Biochemist: A loop arginine, touched by both antibody chains, marks this site on the SH3 domain of human SH3 domain-binding protein 4.

The target is: SSLKFGKLLKTVVRQNKNHYLLEYKKGDGIALLSEERVRLRGQLWTKEWYIGYYQGRVGLVHTKNVLVVGR

The starting Fv is: VH: EVQLVQSGAEVKKPGSSVKVSCKASGGSSRFHWDSWVRQAPGQGLEWMGVINSILFYKNYAQKFQGRVTITADESTSTAYMELSSLRSEDTAVYYCARSSLRNGEFGGFAYWGQGTLVTVSS VL: NFMLTQPHSVSESPGKTVTISCTRSSGSIGDQAVQWYQQRPGSAPTTVIYDNSKRPSGVPDRFSGSIDSSSNSASLTISGLKTEDEADYYCQSYDGMFDPHVFGGGTKLTVL

Here is the predicted structure of the unmutated complex.
């Protein structure tokens, strides 16, 4: 099926890297595996993430940092 | 709706390895966290490690680091746990357990396999 | 690293209420989700409480979970005890956002 796309709204660089949390640059495009929102296991139900593909890596991007764009 | 079915009981000698399988059926999501949890006779639950195949992520409890390998075969919807250099204290029931933190599903281990008894004796 | 400490056993009569505690040794109990599992003899565990206080579908509302920040503990409360509630109960939480998972030592509930 087709990927969904978004525009990144914020630059994120991580000092204490969690291997599946993406690092990215404001203004770049990102592919989303779907528009489904997921949360991390230890988090209570307050933050949501997309599963994205960015610069050769699959990982999580905070939903607030992505503007989902047309197809 | 997800069912987890594990491979059968095994008897192993000290120093050998065991590989337990956990086949999933049902469900529609590929985003899930598959953990392995063991329970020695008369003892509590002990988390061993986790895999999330979509995220290319594995993590192992420090106690098992170097002896445990967790893998998954997405084509058969099967996860595997291999424990090497077996000792008598590794005698336990080994469970696979699945969590999915998708919207509308609950946290923690929503689904558990039936357990696989591994007996390590000389 | 932290531990989750539970009483080894509790007992109470049918129809009564029991509370099983789960005390976290370091870090705040409220920072990470707490789950509770029921395990009947010879069976795999099943979830009775997730995300501190929520019940999966099919779990009766006489099971409830709570957090007490002042004692740094979680509690499972079972009201209207039935003989079928006799089981081992485990709390579980996380060190960090998602790993490692940490289980309490377990509590054997006897309904007499």
């Amino acid at each position: 099926s087709s990927l969904k796309f978004g525009k990144l709204l914020k630059t994120v660089v991580r000092q204490n890297k969690n291997h599946y949390l993406l690092e990215y640059k404001k203004g770049d495009g990102i592919a989303l595996l779907s528009e489904e929102r997921v949360r991390l296991r230890g988090q209570l139900w307050t933050k949501e993430w997309y599963i994205g593909y960015y610069q050769g890596r699959v990982g999580l991007v905070h939903t607030k940092n992505v503007l989902v764009v047309g197809r | 709706e997800v069912q987890l079915v594990q491979s059968g009981a095994e008897v192993k000698k000290p120093g050998s390895s065991v590989k337990v399988s956990c086949k999933a059926s049902g469900g529609s999501s590929r985003f899930h966290w598959d953990s392995w949890v063991r329970q020695a006779p008369g003892q509590g639950l002990e988390w061993m490690g986790v895999i999330n195949s979509i995220l290319f992520y594995k993590n192992y409890a420090q106690k098992f680091q170097g002896r445990v390998t967790i893998t998954a075969d997405e084509s058969t919807s099967t996860a595997y746990m291999e424990l090497s250099s077996l000792r008598s204290e590794d005698t336990a029931v080994y469970y696979c357990a699945r969590s999915s933190l998708r919207n509308g599903e609950f946290g923690g281990f929503a689904y558990w396999g039936q357990g696989t008894l591994v007996t390590v004796s000389s | 690293n932290f531990m989750l400490t539970q009483p080894h056993s509790v007992s109470e009569s049918p129809g009564k209420t029991v509370t099983i505690s789960c005390t976290r040794s370091s870090g705040s109990i409220g920072d990470q989700a707490v789950q509770w599992y029921q395990q009947r003899p010879g069976s795999a565990p099943t979830t009775v409480i997730y995300d501190n206080s929520k019940r999966p579908s099919g779990v009766p509302d006489r099971f409830s979970g709570s957090i007490d920040s002042s004692s740094n503990s979680a509690s499972l409360t079972i009201s209207g005890l039935k003989t079928e509630d006799e089981a081992d109960y485990y709390c579980q939480s996380y060190d960090g956002m998602f790993d490692p998972h940490v289980f309490g030592g377990g509590t054997k509930l006897t309904v007499l």

Structural biologist: All structures and binding effects here are computed estimates, which only experiments could confirm. Numbering is sequential along each chain, and residues without a VH or VL label are the target's. Your arginine is Arg41.

Biochemist: What about aspartate, valine and lysine in place of VL Asn52, Tyr94 and Phe98?

Structural biologist: That mutant ranks level with the start, which remains the incumbent. CDR-L3 gives up packing around Tyr20 and Arg41, while VL Asp52 in CDR-L2 settles against Leu44. New hydrogen bonds elsewhere may compensate.

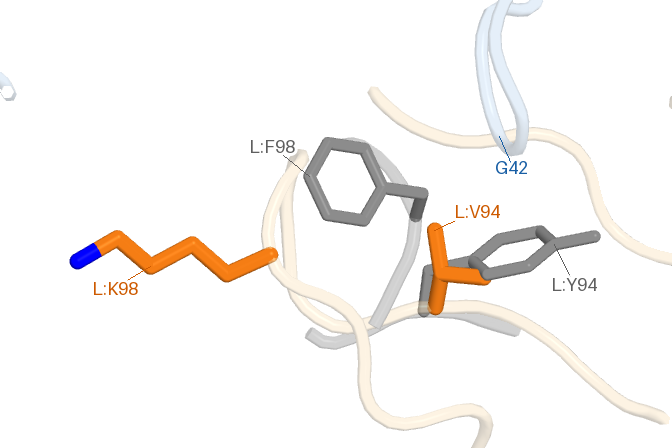
VL Lys98 and Val94 near target Gly42, with old side chains gray, new ones orange and the target blue. Dashes in these pictures mark polar contacts in a single prediction; the description keeps to bonds found in a majority of the models.

Biochemist: Alanine in place of VH Trp33, with valine in place of VL Tyr94?

Structural biologist: It ranks far lower, and no reliable complex emerges. The CDR-H1 tryptophan normally lies against Tyr20 and Arg41. Since the previous mutant tolerates the same valine, I suspect the missing indole.

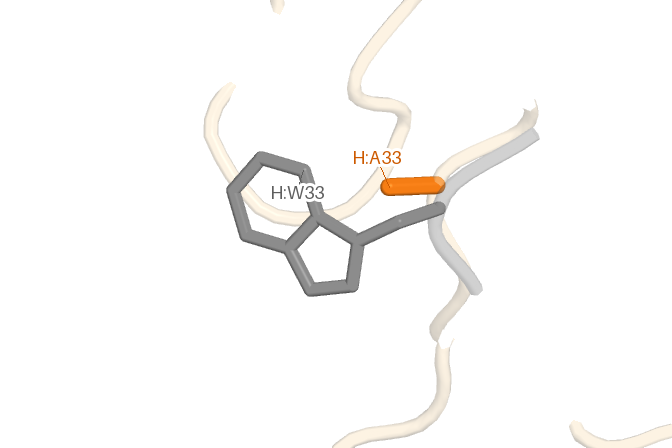
Alanine in place of VH Trp33, with no target residue close enough to draw.

Biochemist: Valine in place of VH Arg102?

Structural biologist: Superior by the score, it becomes the incumbent. This CDR-H3 position loses its salt bridge to Glu36 but still touches it. The contacts don't explain the gain.

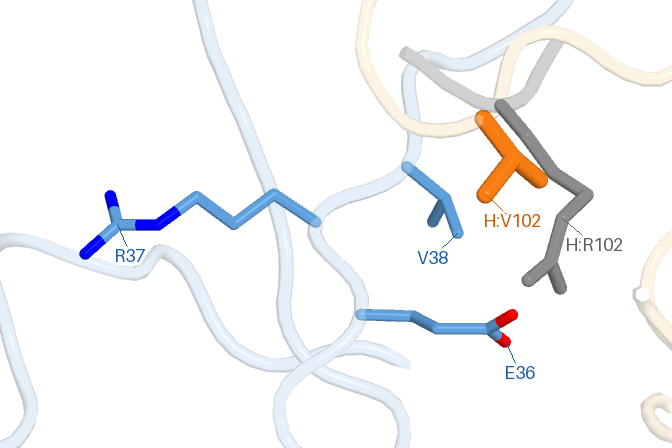
VH Val102 beside target Glu36, Arg37 and Val38.

Biochemist: Threonine in place of VH Gly107, and aspartate in place of VL His101?

Structural biologist: This ranks higher, and both swaps carry forward. In CDR-L3, the histidine's hydrogen bond to Arg41 gives way to a salt bridge, while the CDR-H3 threonine makes no lasting contact. Charge pairing is the plausible reason, though neither swap is tested alone.

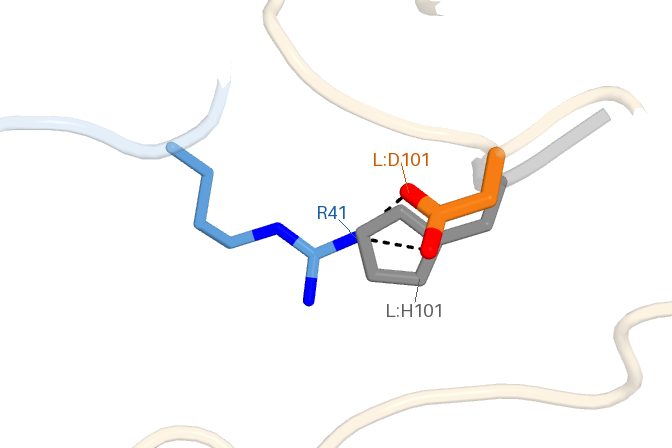
VL Asp101 with target Arg41.

Biochemist: Tyrosine in place of VH Phe106?

Structural biologist: It ties, so the incumbent stays. The CDR-H3 phenylalanine only grazes Arg39, whereas tyrosine rests on Arg39 and Arg41. However, VH Asn103 loses its backbone hydrogen bond with Arg37, perhaps cancelling the benefit.

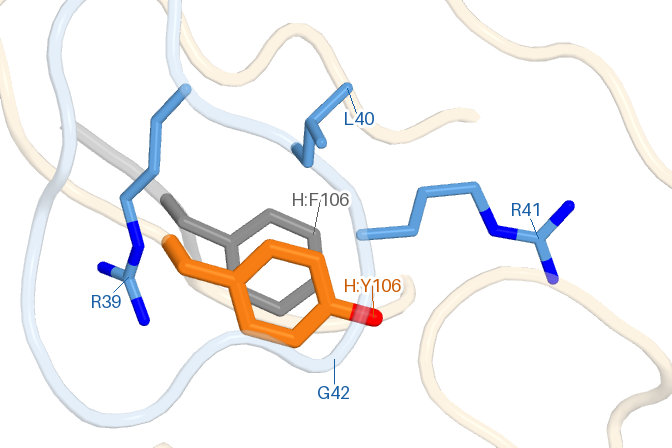
VH Tyr106 alongside target Arg39 through Gly42.

Biochemist: Glutamate in place of VH Asn103, and serine in place of VL Ala33?

Structural biologist: Another tie, and neither is kept. Both preserve their backbone hydrogen bonds, the glutamate with Arg37 and the CDR-L1 serine with Gly42. The glutamate adds packing on Arg37 but approaches Glu48, whose like charge may offset that.

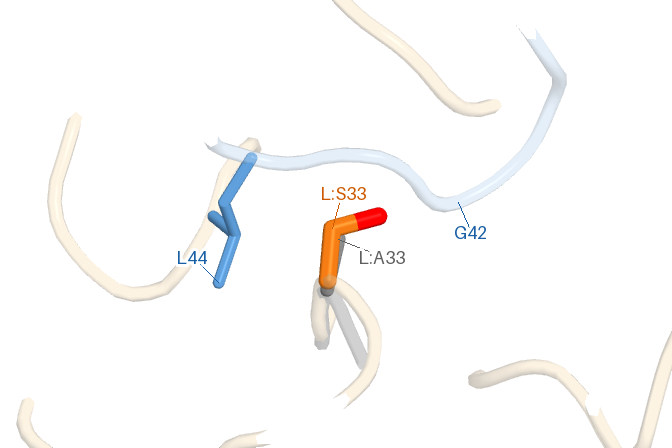
VL Ser33 beside target Gly42 and Leu44.

Biochemist: Arginine and aspartate in place of VH Ser29 and Leu101?

Structural biologist: The ranking hardly moves, so the incumbent holds. In CDR-H1, arginine turns a hydrogen bond with Glu36 into a salt bridge. In CDR-H3, aspartate still engages Arg39 but lacks the leucine's packing on Leu40 and Arg41, possibly an even trade.

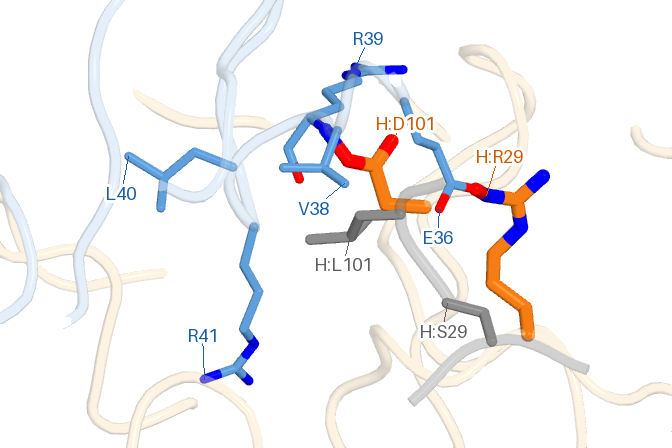
VH Asp101 and Arg29 with target Glu36 and Val38 through Arg41.

Biochemist: Alanine in place of VH Trp33, now with serine in place of VL Tyr94?

Structural biologist: It is far inferior by the score, with no dependable placement on the target. Both original rings lie against Arg41, and aromatic faces suit arginine's flat, charged end. These small side chains probably cannot supply that support.

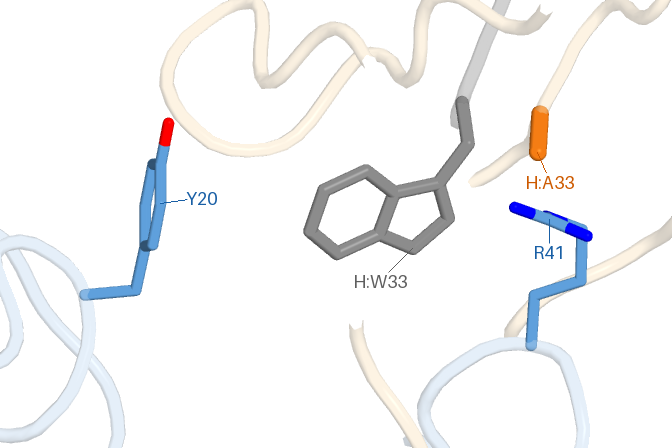
VH Ala33 with target Tyr20 and Arg41.

Biochemist: Arginine and tyrosine in place of VL Tyr94 and Phe98?

Structural biologist: It ranks about equal and isn't adopted. The new arginine keeps contact with Arg41 and hydrogen-bonds to its backbone. The tyrosine leaves that loop and just brushes Lys17, so the phenylalanine's contacts appear replaceable.

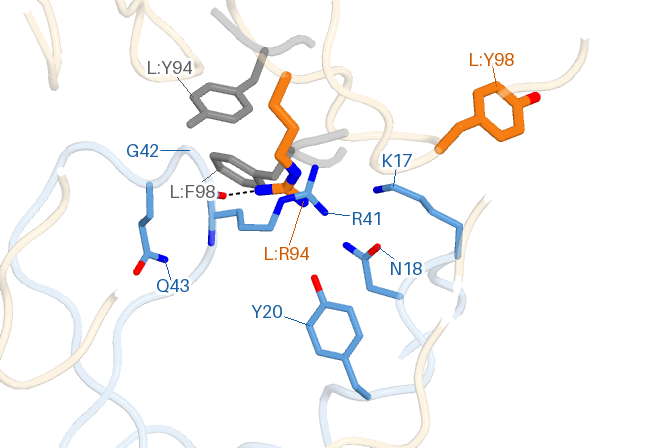
VL Arg94 and Tyr98 amid target Lys17, Tyr20, Arg41 and Gly42.

Biochemist: Glutamine in place of VH Tyr57, and arginine in place of VL Asp101?

Structural biologist: That ranks far lower, without a trustworthy pose. It removes a CDR-H2 ring that meets Tyr20 and makes a salt-bridge partner of Arg41 positive. Lost packing, repulsion or both could be responsible.

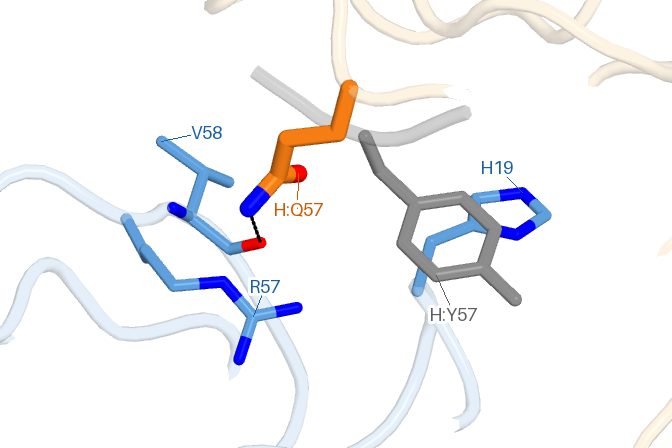
VH Gln57 near target His19, Arg57 and Val58.

Biochemist: Proline and aspartate in place of VH Asn103 and Glu105, plus threonine in place of VL Pro100?

Structural biologist: This is superior by the score, and all three join the incumbent. Proline, lacking an amide hydrogen, trades the backbone bond with Arg37 for packing. The aspartate has no stable contact, and the threonine only skims Arg41. Neighbouring VL Asp99 gains hydrogen bonds to Tyr20 and Arg41, so CDR-L3 may sit more favorably, but no single swap can take credit.

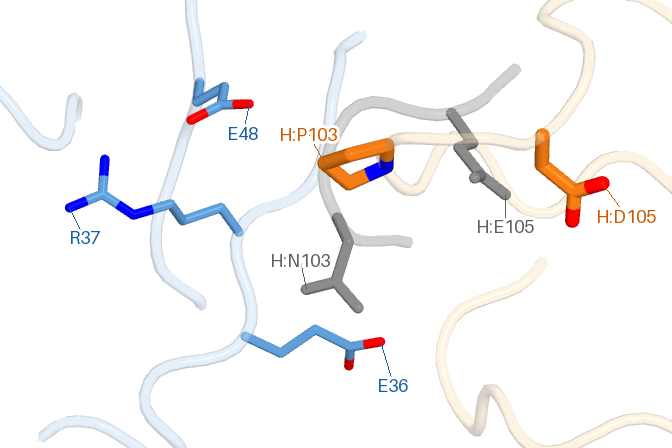
VH Pro103 and Asp105 with target Glu36, Arg37 and Glu48.

Biochemist: Alanine and arginine in place of VH Trp33 and Phe56, with serine in place of VL Asp99?

Structural biologist: It ranks far lower, and the antibody shifts. Alanine still reaches Arg41 but not Tyr20, the CDR-H2 arginine abandons Val58, and serine loses the aspartate's bonds to Tyr20 and Arg41. Any of these losses could matter.

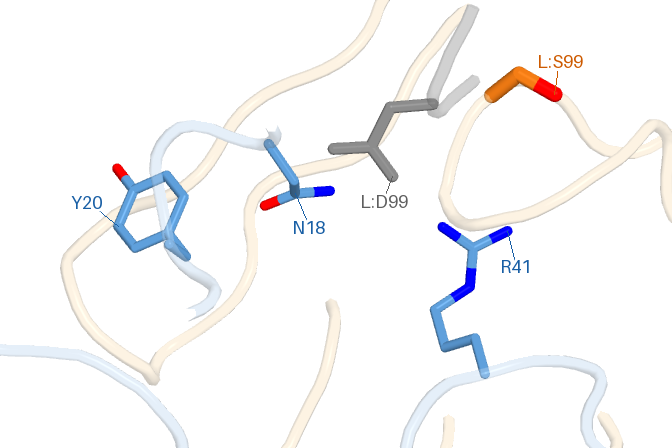
VL Ser99 with target Asn18, Tyr20 and Arg41.

Biochemist: Arginine and alanine in place of VH Phe31 and Pro103, and valine in place of VL Tyr94?

Structural biologist: The mutant is inferior by the score. The CDR-H1 phenylalanine covers Val38, Ile51 and Leu60, whereas arginine turns to Ser34 and Glu36. Alanine restores the backbone bond with Arg37 and valine keeps the tyrosine's partners, so uncovering the hydrophobic patch seems the likeliest cost.

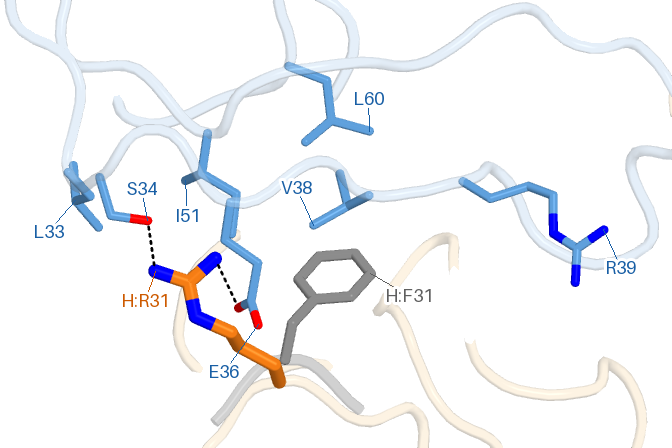
VH Arg31 with target Ser34, Glu36, Val38, Ile51 and Leu60.

Biochemist: Tryptophan in place of both VH Tyr57 and VL Thr100?

Structural biologist: It ranks level, leaving the incumbent unchanged. VH Trp57 keeps the Tyr20 contact and adds a hydrogen bond to Asn18, suggesting another aromatic can serve there. VL Trp100, like the threonine, scarcely reaches Arg41.

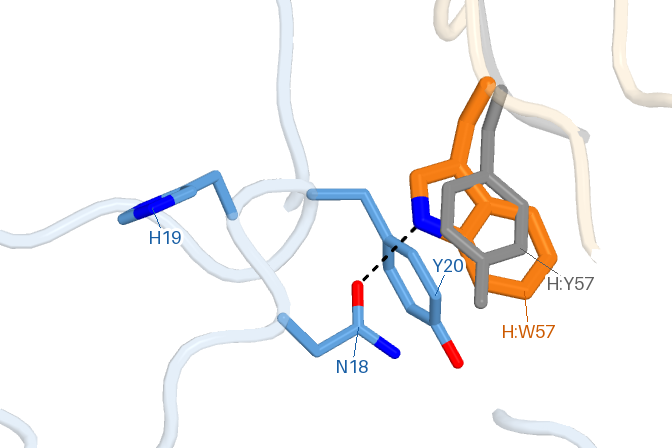
VH Trp57 beside target Asn18, His19 and Tyr20.

Biochemist: Tryptophan and asparagine in place of VL Ala33 and Asp51?

Structural biologist: This ranks lower. Tryptophan exchanges the backbone bond with Gly42 for a hydrogen bond to Gln43, and neutral asparagine loses CDR-L2's salt bridge to Arg39. Added bulk and lost charge are both plausible causes.

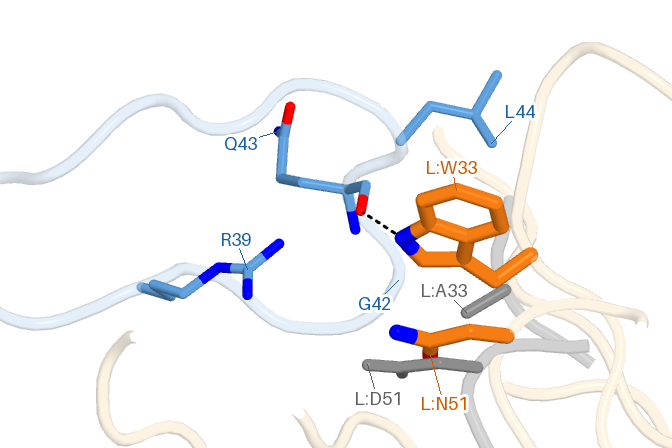
VL Trp33 and Asn51 with target Arg39, Gly42, Gln43 and Leu44.

Biochemist: Leucine in place of VH Val102, and serine in place of VL Tyr94?

Structural biologist: It is comparable by the score and isn't kept. Leucine meets Glu36 more fully than valine does, while serine lets go of Arg41. The tyrosine's ring looks dispensable in this setting.

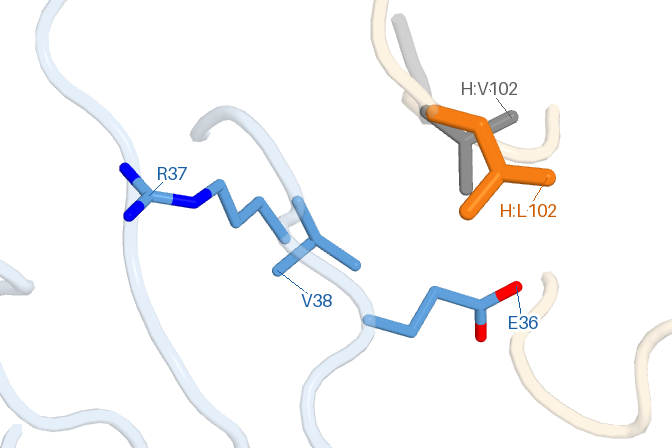
VH Leu102 beside target Glu36, Arg37 and Val38.

Biochemist: Which design is best overall?

Structural biologist: The incumbent, carrying VH Val102, Pro103, Asp105 and Thr107 with VL Thr100 and Asp101, ranks far higher than the start.

Its sequence is: VH: EVQLVQSGAEVKKPGSSVKVSCKASGGSSRFHWDSWVRQAPGQGLEWMGVINSILFYKNYAQKFQGRVTITADESTSTAYMELSSLRSEDTAVYYCARSSLVPGDFTGFAYWGQGTLVTVSS VL: NFMLTQPHSVSESPGKTVTISCTRSSGSIGDQAVQWYQQRPGSAPTTVIYDNSKRPSGVPDRFSGSIDSSSNSASLTISGLKTEDEADYYCQSYDGMFDTDVFGGGTKLTVL

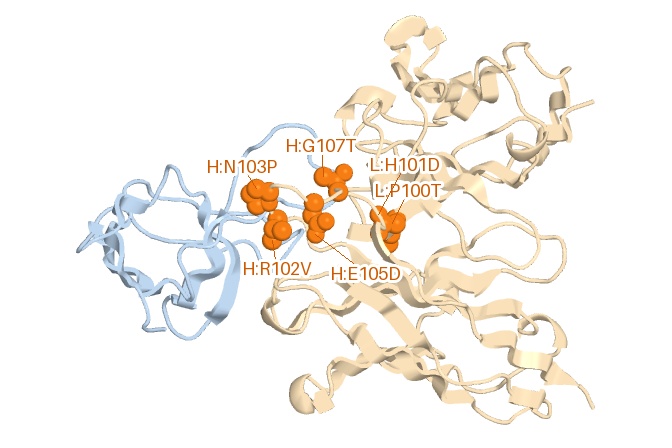
The final complex, with the target pale blue, the binder pale orange and side chains differing from the start as orange spheres.

Biochemist: So what does this target want from a binder?

Structural biologist: The predictions favor acidic partners for its loop arginines: VL Asp99 and Asp101 for Arg41, and VL Asp51 for Arg39. They favor aromatics at VH 33 and 57 against Tyr20, and hydrophobic cover from VH Phe31 over Val38, Ile51 and Leu60, with CDR-H2 packing alongside. A small residue at VL 33 preserves the backbone bond with Gly42, while VL 94 and 98 tolerate variety.

For predicted binding, avoid shrinking VH Trp33, putting charge on the hydrophobic patch, crowding VL 33, or neutralizing or reversing those acids. These warnings come from combined swaps, so each position's share remains an inference.